Editing a minibinder against a fasciclin domain-containing protein

The starting design is a 64-residue minibinder with three helices, the first of which lies against its target, a fasciclin domain-containing protein. All structures and outcomes here come from computed models judged at the interface, rather than from measurement.

Target sequence: MTLNRRIVLKGIGIAGVATVFGTGVGAANGPGKGVAPGEETIAEIADAAGFDLLLAAVDYIAETNPDSELVAGLLNDEQYTVFAPTDDAFTALLEAIELESFADIDEALGAGTVEAVVSYHVTTGRRASNSVVPPRGERRIETLLDGARFTVNAEGAITAVGNTATIVDADISASNGIIHVIDSVLLPLEL

Starting design: MSEKEIRIMMFRMFLEAYQMFPKDMRRDFWEAIEEGGLSFEEMIEIIERFMRRYLRERRRRRRR

Here is the predicted structure of the unmutated complex.
């Protein structure tokens, strides 16, 4: 049973990227009741698509830094592009550094580390794959972590300061930005 | 001390320095790390250089 996995992913939880702007199951007074037809925020799409650990990190940041500009920007109408790690990517990081929670990360690596790491995954504007993935060579991506960058090559491979990742699903369109799914948590410094 | 413990310590030191630096130093700091490579010795040298710059700027500001 192997209908295209890309089609299944699009049908399950990514309402904003449907090729047809239909009023299918999601539009029947579903998750988008207060949202214009066919569009949901980054947070709503992430929730529906099962990015539970990314959202937990944002919740942790909001709780520990109520004045976070990152959280405020993700929740309003500013256009952001998020390179969203899967839950497996977050789990792999926690296992690799032998920690169990976001609070443990801040305790071990310093206060504000979780917010710095999440900020490293965000750039301003609607940066679709044609803007972030160059036709050849590499393209630098400025991030919300002041001064920190990573590069993306023509194959969608990301080189961060501390590690590498790959874009595994791109161009998930939200009302307040774009999500590109990646298979590792980007690190602004090697661990 | 293990290599992993050294990396964690360096990450902590780096992030603490970054958080102390004003915005215009942060861009230069990240650029130096990215261009200078990722060897342990190079990162320590970069952190020391920028910390000296930071402390010098703090003294000038306090003396006015």
């Amino acid at each position: 049973m192997t209908l295209n996995r890309r089609i299944v992913l699009k049908g399950i939880g990514i309402a904003g990227v449907a090729t047809v702007f239909g009023t299918g199951v999601g539009a029947a007074n579903g998750p988008g009741k207060g949202v214009a037809p066919g569009e949901e925020t980054i947070a709503e799409i992430a929730d529906a698509a099962g990015f539970d650990l990314l959202l937990a990190a944002v919740d942790y940041i909001a709780e520990t830094n109520p004045d976070s500009e990152l959280v405020a920007g993700l929740l309003n109408d500013e256009q952001y592009t998020v390179f969203a790690p899967t839950d497996d990517a977050f789990t792999a990081l926690l296992e690799a550094i032998e920690l169990e929670s976001f609070a443990d990360i801040d305790e071990a690596l310093g206060a504000g580390t979780v917010e710095a790491v999440v900020s490293y995954h965000v750039t301003t504007g609607r940066r679709a794959s044609n803007s972030v993935v160059p036709p050849r060579g590499e393209r630098r991506i400025e991030t919300l972590l002041d001064g920190a960058r990573f590069t993306v090559n023509a194959e969608g491979a990301i080189t961060a300061v501390g590690n590498t990742a790959t874009i595994v699903d791109a161009d998930i369109s939200a009302s307040n930005g774009i999500i590109h799914v990646i298979d590792s948590v980007l690190l602004p410094l090697e661990l | 001390m293990s290599e992993k413990e050294i990396r964690i310590m360096m990450f902590r030191m780096f992030l603490e320095a970054y958080q102390m630096f004003p915005k215009d130093m942060r861009r230069d700091f990240w650029e130096a790390i990215e261009e200078g490579g990722l060897s342990f010795e190079e990162m320590i040298e970069i952190i020391e250089r920028f910390m000296r710059r930071y402390l010098r700027e703090r003294r000038r500001r306090r003396r006015r």

On the binder's first helix, Ile8, Phe11, Phe14 and Leu15 cover a largely nonpolar patch formed by target Leu109, Thr113, Leu189 and Leu191, with polar contacts around it. The second helix meets the target loop around Asp146, and the third reaches target Leu189. Throughout, residues numbered up to 64 are the binder's, and higher numbers are the target's.

The first variant changes phenylalanine 11 to tyrosine and leucine 15 to phenylalanine. Phe11 sits among target Leu109, Thr113, Leu189 and Leu191, and Leu15 rests on Thr113. Would adopting this variant improve predicted binding? No, it is a setback. Tyr11 keeps the leucines but loses Thr113, Phe15 shifts to Ala116 and Pro188, and binder Met43 leaves Leu189. The patch may accommodate the added hydroxyl or the larger side chain poorly.

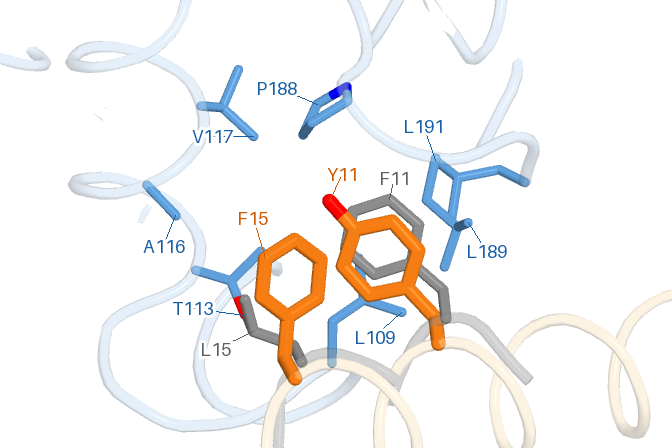
Phenylalanine 11 to tyrosine and leucine 15 to phenylalanine, with old side chains gray, new ones orange, and target residues including Leu109, Thr113 and Leu189 blue. Each close-up shows one of several predicted models, with close polar atoms joined by dashes; only those that persist from model to model count as bonds in the text.

Near the start of the first helix, Lys4 touches target Ile97, hydrogen bonds to the Ala96 backbone and forms a salt bridge with Glu98. On the second helix, Arg26 pairs with target Asp146. Were the binder to change lysine 4 to tryptophan and arginine 26 to tyrosine, how would it fare? It is predicted to do far worse than the starting design. No reliable placement emerges, perhaps because neutral rings cannot replace positive charges facing acidic residues.

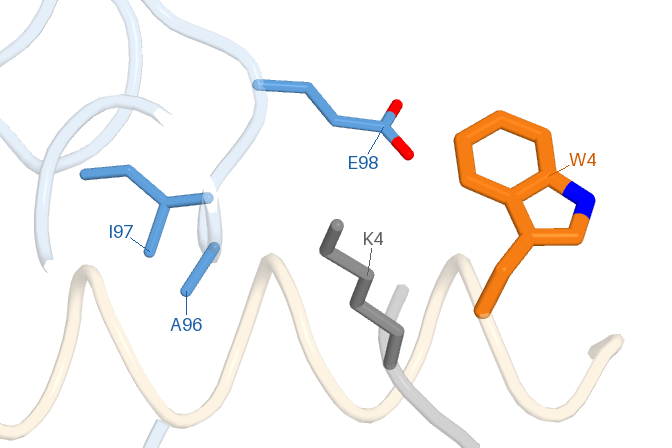
Lysine 4 to tryptophan, laid onto the earlier design's pose, beside target Ala96, Ile97 and Glu98.

Arg12, on the first helix, lies against target Leu109 and hydrogen bonds to the backbone of Glu107 and Ala108. Does changing arginine 12 to phenylalanine, along with lysine 4 to tyrosine beside target Glu98, favor or disfavor binding? The pair disfavors predicted binding. Phe12 touches Leu109 and Gly110, Tyr4 bonds to the Ile97 backbone, and the backbone of binder Gly37 reaches Glu190. These gains probably fail to repay the lost arginine hydrogen bonds and lysine salt bridge.

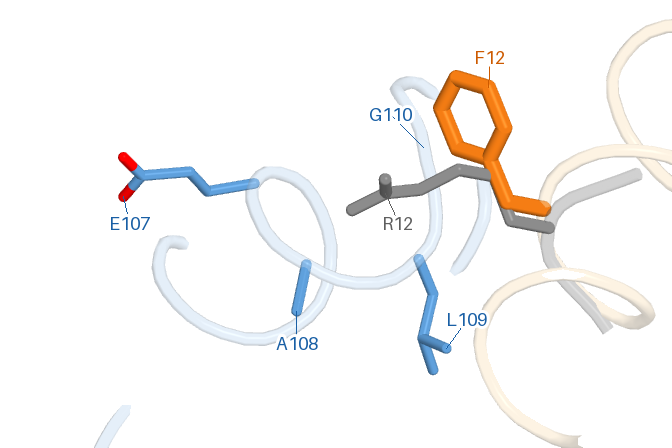
Arginine 12 to phenylalanine, beside target Glu107 through Gly110.

Ile8 leans on target Leu109, as Leu15 does on Thr113. Is changing isoleucine 8 to proline and leucine 15 to arginine an upgrade or a downgrade? It is a large predicted downgrade, and the binder's position becomes uncertain. Proline tends to break helices, and arginine brings charge to a mostly nonpolar surface, so either could be responsible.

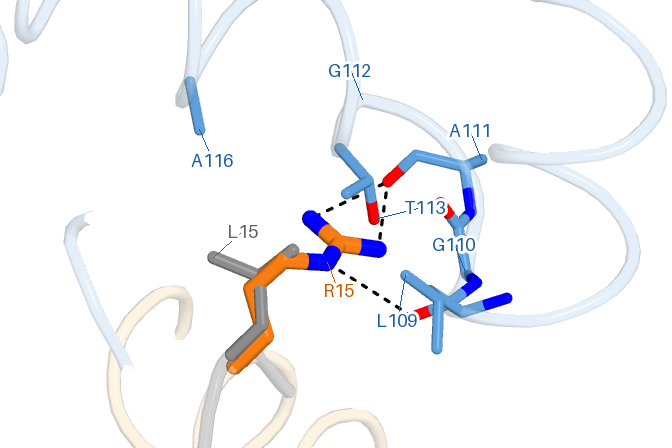
Leucine 15 to arginine, near target Leu109, Thr113 and Ala116.

The next variant changes arginine 12 to methionine, where the binder bonds to the target backbone, and lysine 23 to phenylalanine, where the second helix touches target Asp146. Would it improve on the starting design? No, the prediction is a severe setback. Met12 still touches Leu109, Phe23 still touches Asp146, and binder Glu31 gains a salt bridge with Arg149. Methionine cannot supply the hydrogen bonds to Glu107 and Ala108, a plausible cost, though removing a positive charge near Asp146 may also matter.

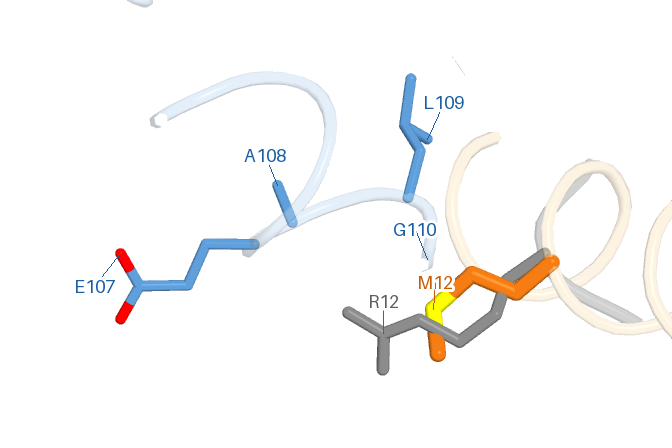
Arginine 12 to methionine, beside target Glu107, Ala108 and Leu109.

How would the binder fare with arginine 12 to isoleucine and arginine 26 to tryptophan, replacing the partners of the target's Glu107 and Ala108 backbone and its Asp146 side chain? It is expected to fare far worse. The model cannot place it with confidence, but the result fits the idea that these polar sites suit hydrogen bond donors with a positive charge better than hydrophobic bulk.

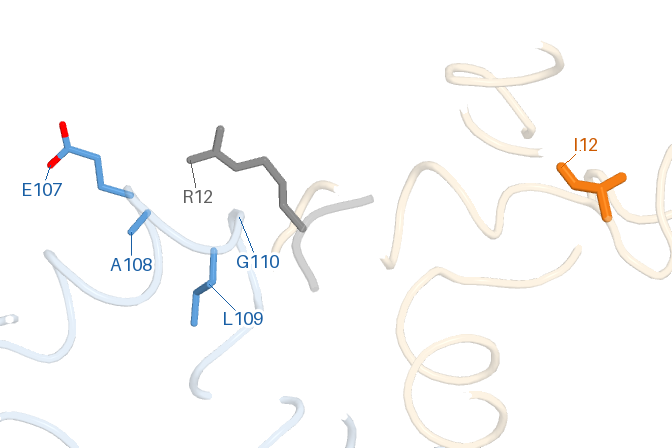
Arginine 12 to isoleucine, laid onto the earlier design's pose, near target Glu107 through Gly110.

On the first helix, Arg7 forms a salt bridge with target Glu190 and lies along Leu191, bonding to its backbone, while Gln19 bonds to the Ala111 backbone. Does changing arginine 7 to isoleucine and glutamine 19 to leucine favor binding? It strongly disfavors modelled binding, leaving no dependable pose. Neither new side chain can hydrogen bond, so the helix may lose anchors on either side of its nonpolar face.

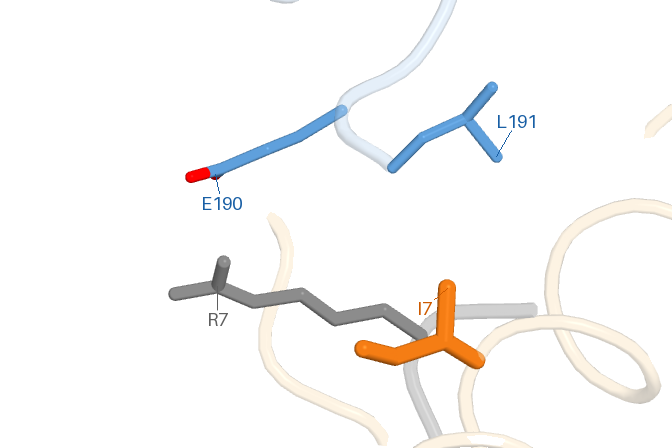
Arginine 7 to isoleucine, beside target Glu190 and Leu191.

Tyr18 on the first helix and Trp30 on the second both touch target Leu145 and bond to the Asp146 backbone, and Trp30 also covers Gly147, Ala148 and Pro188. Is changing tyrosine 18 to valine and tryptophan 30 to histidine an upgrade or a downgrade? Neither: the predicted move is sideways, and the starting design stays. Val18 only grazes Leu145, and His30 keeps Gly147 and Ala148. New contacts from binder Phe14 to Pro188 and binder Glu34 to Arg149 may offset the losses.

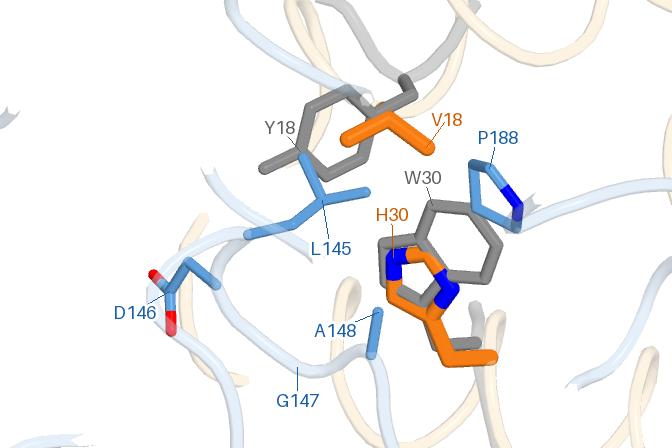
Tryptophan 30 to histidine and tyrosine 18 to valine, around target Leu145 through Ala148 and Pro188.

Lys4 engages target Ala96 through Glu98, whereas Leu38, in a binder loop, has no lasting target contact. Would changing lysine 4 to arginine and leucine 38 to histidine improve predicted binding? Yes, and both edits are carried forward. Arg4 keeps only the Ala96 backbone bond, His38 finds no steady partner, and binder Arg7 now lies against Glu190. Position 4 stays positive, but the contacts do not readily explain the gain.

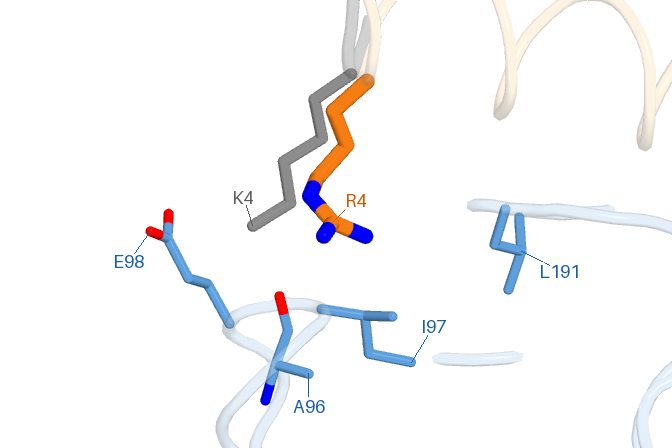
Lysine 4 to arginine, near target Ala96, Ile97, Glu98 and Leu191.

Leu15 rests on target Thr113, while Ile47, on the third helix, makes no regular contact with the target. With leucine 15 to isoleucine and isoleucine 47 to valine, how would the binder fare against the best design so far? It is predicted to do worse. Ile15 merely brushes Leu109, Ala111, Thr113 and Ala116, and Val47 gains no partner. Looser contact at position 15 or altered packing within the binder could be the cause.

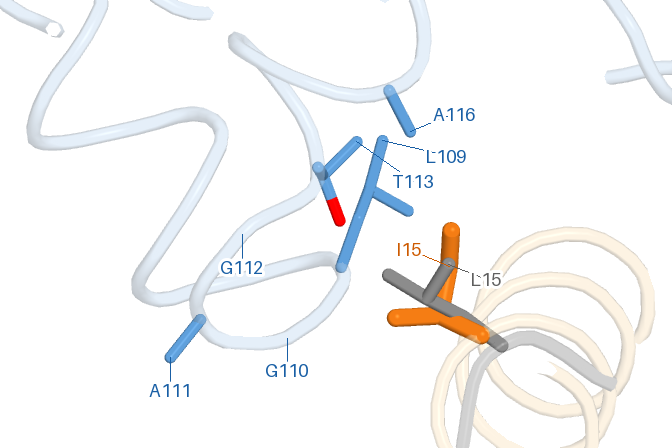
Leucine 15 to isoleucine, near target Leu109, Ala111, Thr113 and Ala116.

Arg4 bonds to the target backbone at Ala96, and Tyr18 at Asp146. Does changing arginine 4 to glutamate and tyrosine 18 to proline favor or disfavor binding? It heavily disfavors computed binding, with no convincing bound arrangement. Glutamate may be repelled by target Glu98, and proline may distort the first helix.

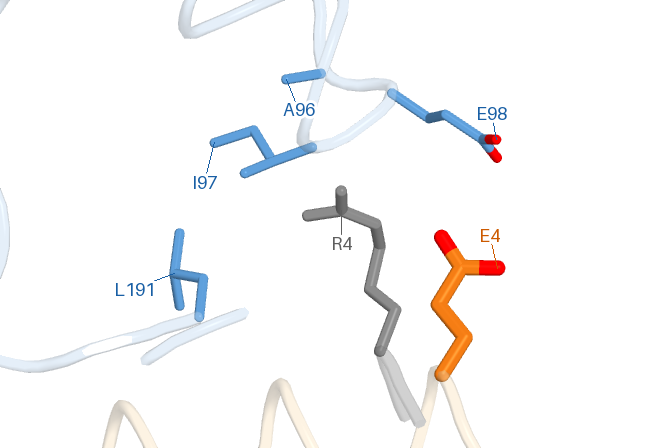
Arginine 4 to glutamate, near target Ala96, Ile97 and Glu98.

Now take leucine 15 to isoleucine, at target Thr113, with tryptophan 30 to histidine, at the target's Asp146 loop and Pro188. Is this an upgrade or a downgrade? It is a predicted upgrade, and both edits are kept. Ile15 holds Thr113, while His30 touches Leu145, Gly147 and Ala148 and bonds to the Asp146 backbone. Binder Phe14 picks up Pro188. The smaller ring seems able to do much of tryptophan's job. Each edit has appeared in a variant that brought no gain, so the accompanying residues probably matter.

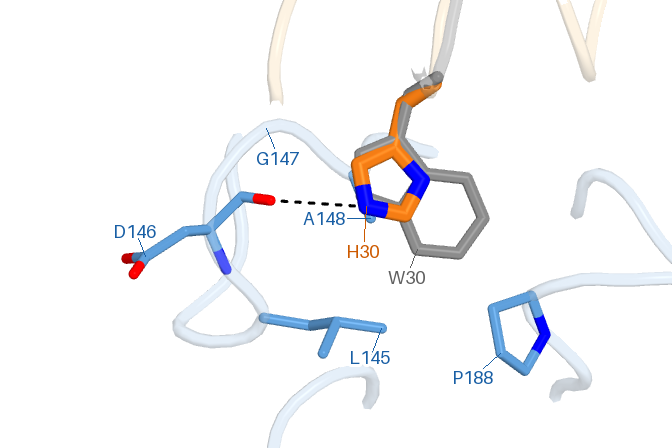
Tryptophan 30 to histidine, beside target Leu145 through Ala148 and Pro188.

Arg7 pairs with target Glu190 and touches Leu191, and Ile8 meets Leu109. Would changing arginine 7 to tryptophan and isoleucine 8 to leucine improve on the best design so far? No, it is a large predicted setback. Trp7 keeps only Leu191, although Leu8 adds Ile97, binder Arg4 gains Ile97 and Glu98, and binder His38 bonds to Glu190. The lost salt bridge at position 7 may outweigh all these additions.

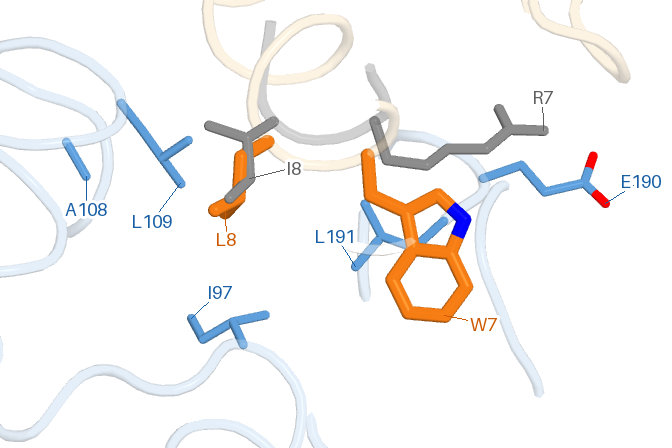
Arginine 7 to tryptophan and isoleucine 8 to leucine, among target Ile97, Leu109, Glu190 and Leu191.

On the first helix, Met10 just reaches target Leu189, and Gln19 bonds to the Ala111 backbone. Were the binder to carry methionine 10 to phenylalanine and glutamine 19 to lysine, how would it fare? The prediction is worse than for the best design so far. Both new residues repeat the old contacts, and binder Glu34 gains a salt bridge with Arg149, so the contacts leave the decline unexplained.

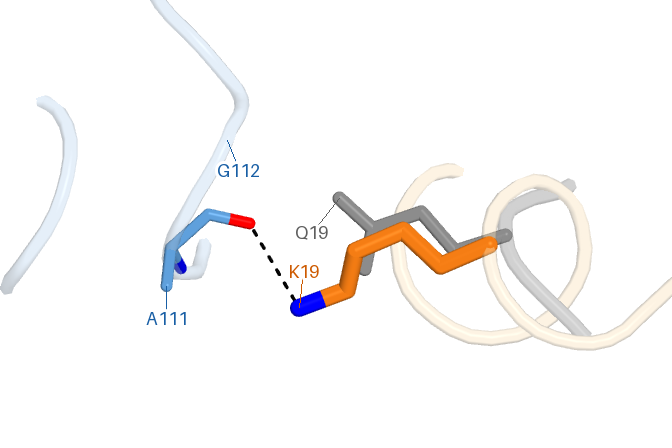
Glutamine 19 to lysine, beside target Ala111 and Gly112.

Met43, on the third helix, touches target Leu189, while Arg64, at the binder's end, has no stable target partner. Does changing methionine 43 to phenylalanine and arginine 64 to glutamine favor binding? It favors predicted binding, and both edits are retained. Phe43 keeps Leu189 and Gln64 remains unengaged, while binder Arg12 settles against Ala108 and binder Glu34 pairs with Arg149. A rigid ring may fit the leucine better than flexible methionine does, though neither edit is tested alone.

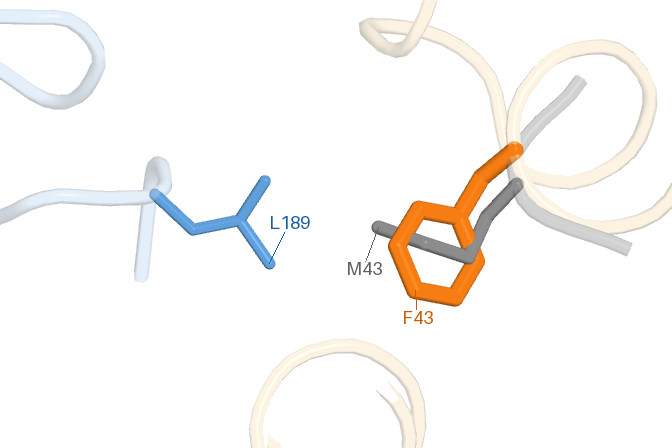
Methionine 43 to phenylalanine, beside target Leu189.

Phe11 now nestles among target Leu109, Thr113, Pro188, Leu189 and Leu191, and Gln19 still bonds to Ala111. Is changing phenylalanine 11 to serine and glutamine 19 to leucine an upgrade or a downgrade? It is a steep predicted downgrade, without a trustworthy pose. Small, polar serine probably leaves the nonpolar patch uncovered, and leucine cannot make glutamine's hydrogen bond.

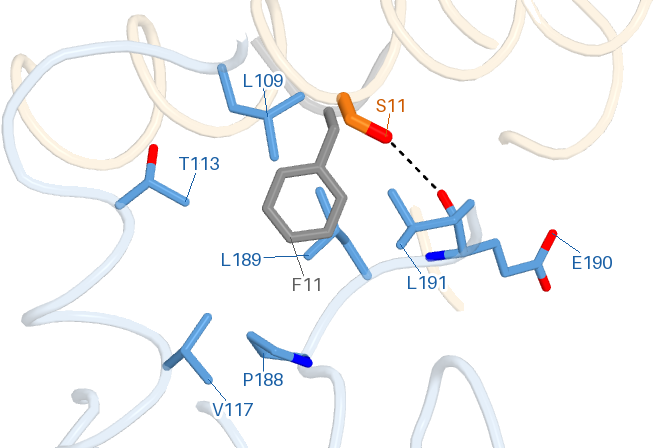
Phenylalanine 11 to serine, among target Leu109, Thr113, Pro188, Leu189 and Leu191.

The best design overall carries Arg4, Ile15, His30, His38, Phe43 and Gln64. It is predicted to be far better than the start, with a confidently modelled interface.

Final design: MSEREIRIMMFRMFIEAYQMFPKDMRRDFHEAIEEGGHSFEEFIEIIERFMRRYLRERRRRRRQ

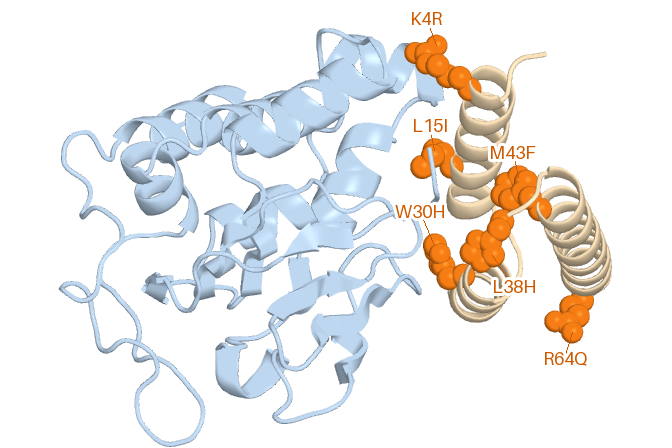
The final complex, with the target pale blue, the binder pale orange, and side chains that differ from the start as orange spheres.

The predictions favor a nonpolar center, with binder Ile8, Phe11, Phe14, Ile15 and Phe43 covering target Leu109, Thr113, Pro188, Leu189 and Leu191. Around it they favor a positive side chain at binder position 4, arginine at 7 for target Glu190, and arginine at 12 and glutamine at 19 for the target backbone. At the target's Asp146 loop, the favored arrangement has binder Arg26 supplying a salt bridge, Tyr18 and His30 bonding to the backbone, and Glu34 pairing with nearby target Arg149.

Because the edits come in pairs, these preferences are inferences. The predictions argue against proline in the first helix, small or polar residues in the nonpolar center, a negative charge at position 4, and above all trading the surrounding charged and hydrogen-bonding side chains for hydrophobic ones.